# Mutations in a minibinder against the nickel metallochaperone HypA

Target, HypA from a Chloroflexota bacterium: MHEMRTAQRLVDEAVELMAEERAECVTDIEVVLDSAARLTADSVRQQFEVAAHGTPAEGAALHVRLAPGRYWCVDCTFEFSSLAPCGGACPRCGRRVLSLDGEAAAHVVAIGVAAP

Starting binder, a 93-residue minibinder: MTFEEVFAAYREVMSGPFRVGDRTWRTRPEYLGLKSDEEFEALKAEYTLEELFDVLFARHAEFIAEAQGLDPAEVARRFREELRRNPRYRALQ

Predicted complex (target, then binder):
């Protein structure tokens, strides 16, 4: 369910960028996905295929790069970055942490379109 | 030269004839990583104009090279060739 909402947003972002560049379809999409997204590259690709069906992004090659998410420890009152899924535990106190990125944890960086 | 002028030249190269094989590549402005005129001015103090574009393009060159099965250095050379032909870039000289 979270994967499908993320995938749908990525399709929408890619199509918006395609339209701004006056292209008719997308062949490649570069995506940054941080640890706060609670997703793997494979799960994003699978859900993207479903979400992209019938859109100008259908069949686009999805190039996913993983990046550290941003997190906040309420107890220690500091921000840190981590590759651990959902931030893992606070590196100072070991307690649970909050994501600062939320749904902004995944985004389209660039697209490729067919050359004329 | 201003942040907007550099960014316009970069975007134009990325959307215009910046072709790798059978693809034309386009990058969102946020990919450059610059957030302010202060950040841009700091980079200008450290790099020549060509070096600045190489730095700003480097991560994108890696993505394109991986997607096309190429050496990142080859993509970077193509970027410089297209940049030198770009009217907005030439106006920055």

The site is an exposed strand of the target, V109 to V113, flanked by a helix bearing L17 and E21 and by strands bearing D28, E30, H63 and R65. The binder's second strand pairs with it through backbone hydrogen bonds, while the binder's third helix covers the neighboring strands.

All structures and binding effects here are computed, not observed. Each mutant is compared with the template, the best design up to that point.

## G33E

Applied to the starting binder, G33E is predicted to benefit binding. Neither glycine nor glutamate at this loop position holds a steady target contact, so the effect is probably indirect. Nearby, binder Y31 gains a hydrogen bond to target R65, while binder R23 stops packing against target D28. This mutant becomes the template.

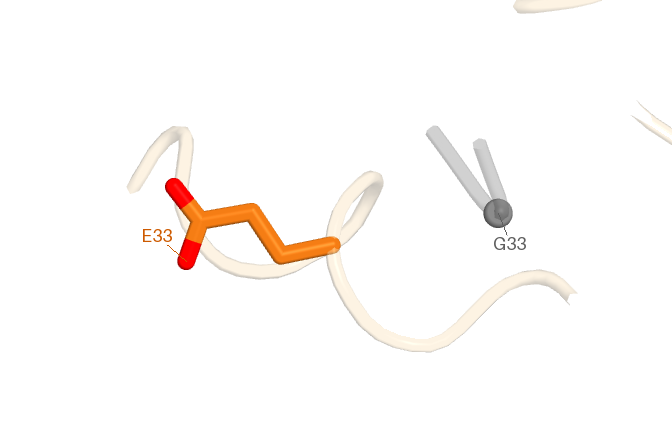
G33E with the old binder laid onto the new pose, old side chain gray and new orange; target residues, blue in close-ups, are too distant to appear. Here and below, any dashes link polar atoms that lie close in one sampled model; a bond that most other predictions lack is treated as absent in the text.

## R23G

The predicted binding of R23G is far worse than that of the template. Binder R23, in the second strand, forms a salt bridge with target D28 and a hydrogen bond to target T27. Glycine only grazes target V113, and the bond from binder Y31 to target R65 also disappears. Losing these polar contacts may be costly in this template, and glycine may also loosen the strand.

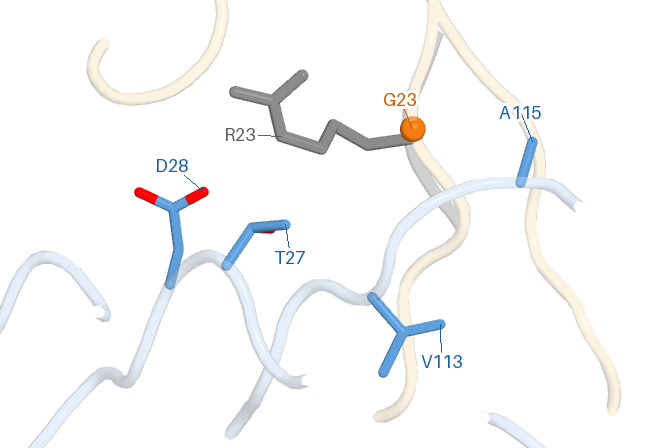
R23G with target T27, D28, V113 and A115.

## R23A

If R23A is applied, binding is expected to fall sharply. No reliable pose emerges. Alanine suits a strand better than glycine but cannot replace the polar contacts with target T27 and D28, so flexibility alone seems an insufficient explanation at this position.

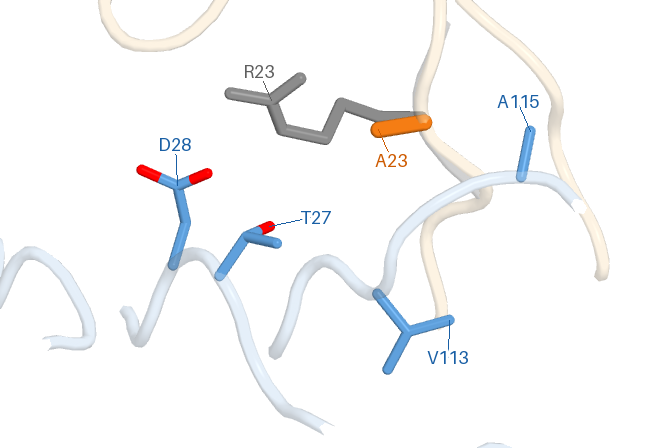
R23A with target T27, D28, V113 and A115.

## Y31P

With Y31P, predicted binding weakens greatly. From the loop after the second strand, binder Y31 packs against target V32, R65 and V109 and hydrogen-bonds to R65. Proline keeps no stable contact, probably because it lacks the reach of the aromatic ring, and it may also distort the loop.

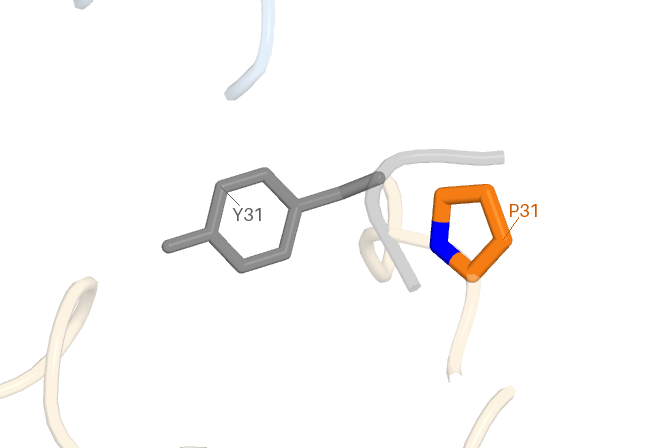
Y31P with the old binder laid onto the new pose and no target residue near enough to draw.

## P17D

Per the model, P17D probably impairs recognition of the target. Binder P17 lies in a loop and only brushes target E21. Aspartate brings a like charge close to that glutamate and gives up proline's backbone restraint, and either could contribute.

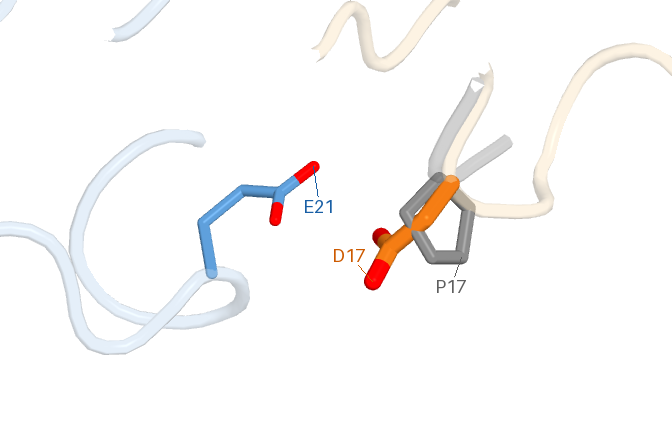
P17D with target E21.

## Y31F

Binding is evaluated for Y31F, which is predicted to hurt it. Without the hydroxyl, the ring cannot hydrogen-bond to target R65. It also leaves target V32, R65 and V109 to rest against H107. In this template, the hydroxyl may help position the ring.

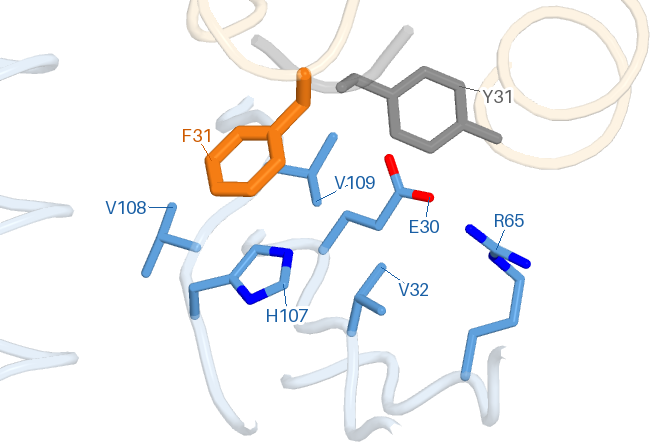
Y31F with target E30, V32, R65, H107, V108 and V109.

## T27L+Y31D+F63Y

Applied together, T27L+Y31D+F63Y are predicted to be highly detrimental to binding. In the template, binder T27 packs against target A110, Y31 covers target V32, R65 and V109, and F63 in the third helix rests on target E30 and H63. The mutant has no dependable pose. Trading a ring for a short acid at position 31 is a plausible cause, but the three effects cannot be separated.

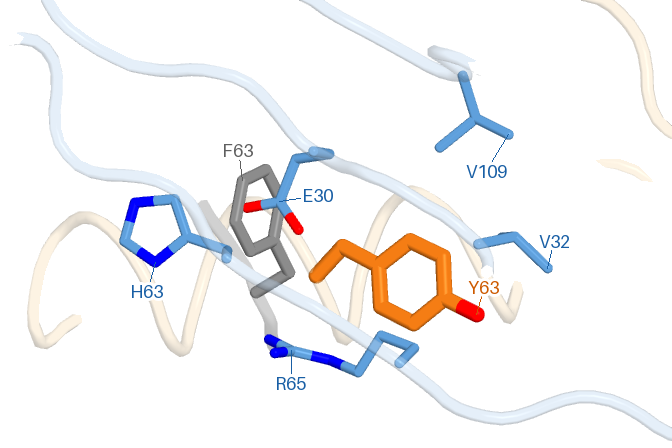
F63Y with target E30, V32, H63, R65 and V109.

## R28L

R28L is expected to bind far less well than the template. Binder R28, in the second strand, packs against target E13, L17 and V109, forms a salt bridge with E16 and shares a backbone hydrogen bond with V109. With leucine, the complex cannot be modelled with confidence. Leucine offers a nonpolar surface, but the acidic target helix appears to call for arginine's length and charge.

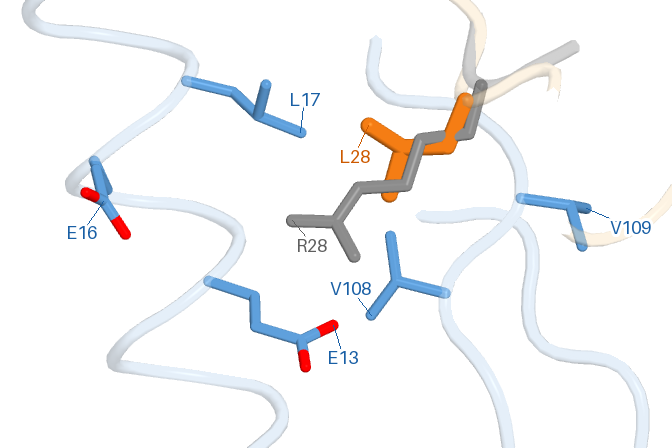
R28L with target E13, E16, L17, V108 and V109.

## P17K

If P17K is introduced, predicted binding goes down. Despite its complementary charge, lysine makes only the marginal contact with target E21 that proline does. Binder Y31 also loses its bond to target R65 and gains packing against H107. Since both charges fare worse at position 17, proline's influence on loop shape is a likelier explanation than electrostatics.

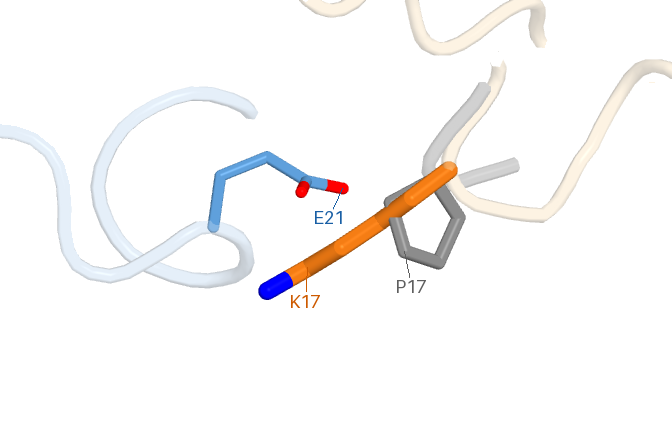
P17K with target E21.

## R23L

With R23L, computed binding weakens greatly. Leucine packs against target T27 but forms neither arginine's hydrogen bond to it nor the salt bridge with target D28. Binder Y31 again loses its bond to target R65. New contacts, from binder W25 to target A110 and binder E66 to target R65, do not compensate. Nonpolar bulk seems a poor substitute at position 23.

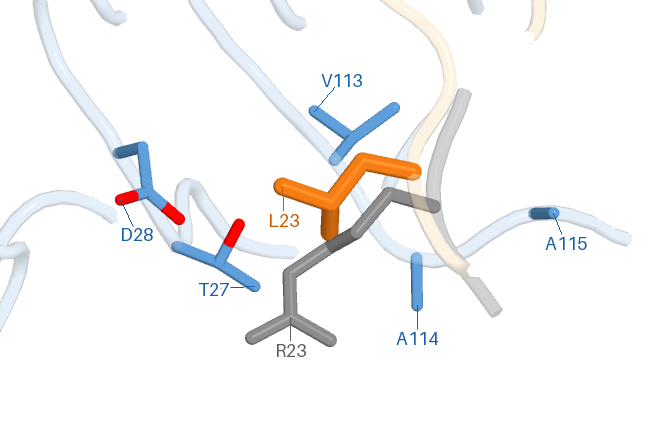
R23L with target T27, D28, V113, A114 and A115.

## H60Q

Per the model, H60Q probably enhances recognition. Binder H60, in the third helix, hardly reaches target E30, whereas glutamine hydrogen-bonds to it. The flexible amide presumably meets the carboxylate more easily than the rigid ring does. Binder Y31 trades its bond to target R65 for packing against H107, so that bond appears dispensable here. The template now carries G33E+H60Q.

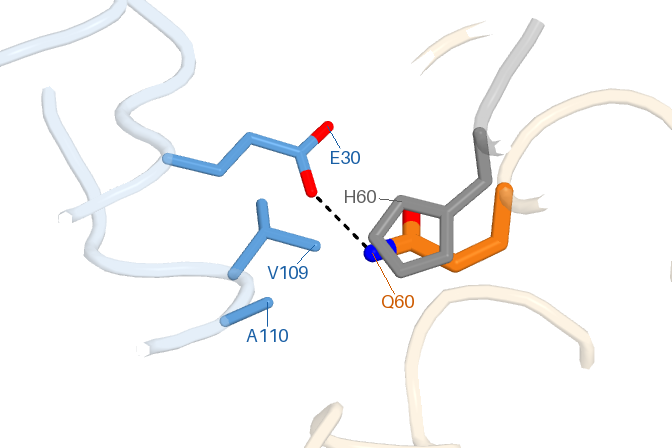
H60Q with target E30, V109 and A110.

## D22N+Q60G+F63Y

Evaluation of D22N+Q60G+F63Y predicts severe harm to binding. No credible pose replaces the template's, in which binder D22 shares a backbone hydrogen bond with target A115, Q60 bonds to target E30, and F63 packs against target E30 and H63. Glycine removes the amide and may destabilize the helix. F63Y features in both heavily penalized triple mutants, but neither isolates it.

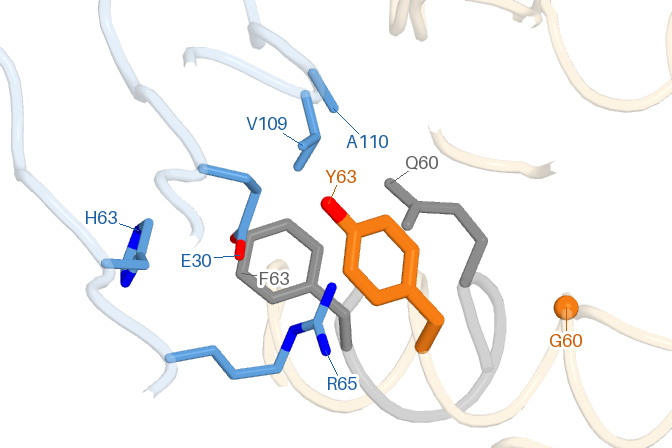
F63Y and Q60G with target E30, H63, R65, V109 and A110.

## W25F

Applied to the template, W25F is predicted to be detrimental to binding. In the second strand, binder W25 spans target D28, I111 and G112, whereas phenylalanine touches only G112. Binder F63 gains packing against target D28 and I29, and binder R23 against target T27, without making up the loss. The larger indole probably better fills the space over the target glycine.

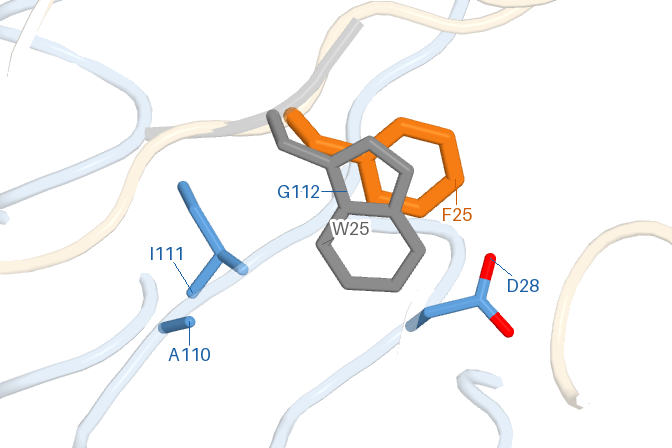
W25F with target D28, A110, I111 and G112.

## R23S+R26Y+R59A

R23S+R26Y+R59A is predicted to bind better than the template. Binder S23 gives up the salt bridge with target D28 and lightly touches target V113 and A115. Binder Y26 loses the salt bridge with target E21 but still packs against it, keeps the backbone bond to target I111 and adds packing there. In the third helix, A59 removes a positive charge from beside target R65. Binder R28 now pairs with target E20 and no longer with E13.

Better packing and reduced repulsion are both plausible, and no single mutation can be credited. Given the other mutants at position 23, either serine is unusually well tolerated or its partners offset its cost. All three mutations join the template.

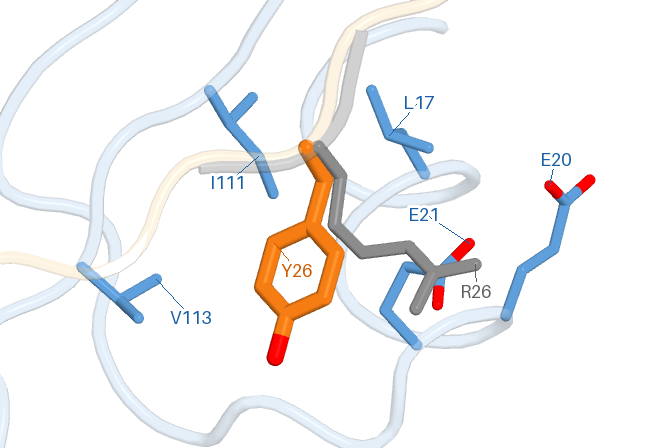
R26Y with target L17, E20, E21, I111 and V113.

## R28N

If R28N is applied, binding is expected to drop steeply. Asparagine retains the backbone bond to target V109 but loses arginine's packing against target L17 and its salt bridges with E20 and E21. Binder Y31 also loses a hydrogen bond to target H107. As with leucine, a shorter, neutral side chain seems inadequate, even with the backbone pairing intact.

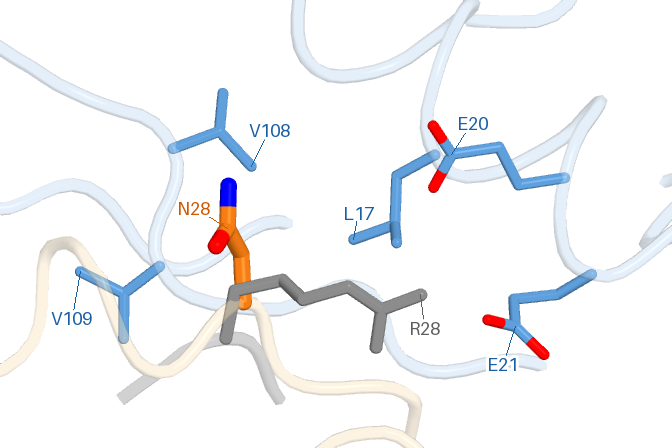
R28N with target L17, E20, E21, V108 and V109.

## Y31F

With Y31F on the current template, predicted binding holds roughly steady. Binder Y31 here packs against target V32 and H107 and hydrogen-bonds to H107. Phenylalanine loses that bond but packs against H107 and V109, while binder R28 gains a salt bridge with target E16. The contrast with the earlier Y31F suggests that the hydroxyl's value depends on its surroundings. The template keeps tyrosine.

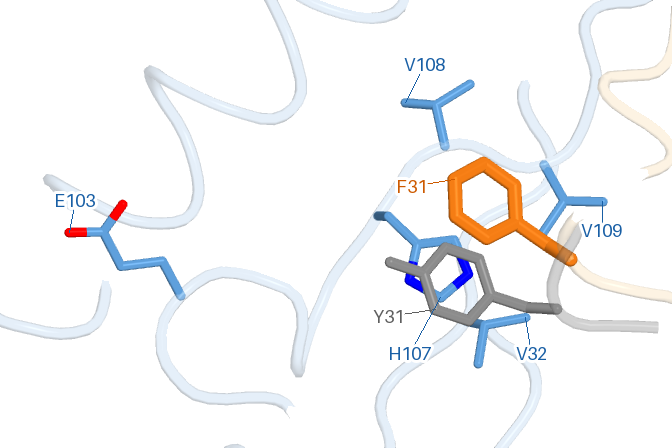
Y31F with target V32, E103, H107, V108 and V109.

## The resulting design

The best design carries R23S+R26Y+G33E+R59A+H60Q. It has a confidently modelled interface and is predicted to bind far better than the starting binder.

Final binder: MTFEEVFAAYREVMSGPFRVGDSTWYTRPEYLELKSDEEFEALKAEYTLEELFDVLFAAQAEFIAEAQGLDPAEVARRFREELRRNPRYRALQ

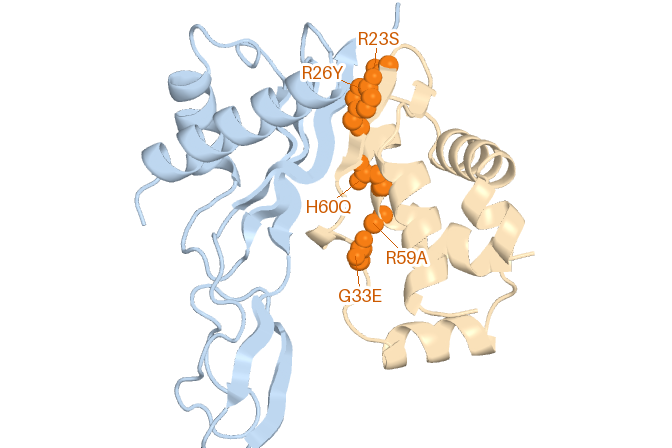
The final complex, with the target pale blue, the binder pale orange and side chains that differ from the start as orange spheres.

## What the target asks of a binder

The predictions favor backbone pairing from binder positions 22, 24, 26 and 28 to target A115, V113, I111 and V109. Around that core, they favor tryptophan at 25 over target G112, arginine at 28 facing the acidic helix, and an aromatic ring at 31 near target H107, with tyrosine the safer choice. In the third helix, glutamine at 60 suits target E30, and F63 covers target E30 and H63, although it is never tested alone. Proline at 17 and glutamate at 33 appear to help indirectly. S23, Y26 and A59 are supported only as a set.

The predictions disfavor a smaller ring at 25, shorter neutral side chains at 28, proline at 31, either charge at 17, and replacing R23 on its own with glycine, alanine or leucine.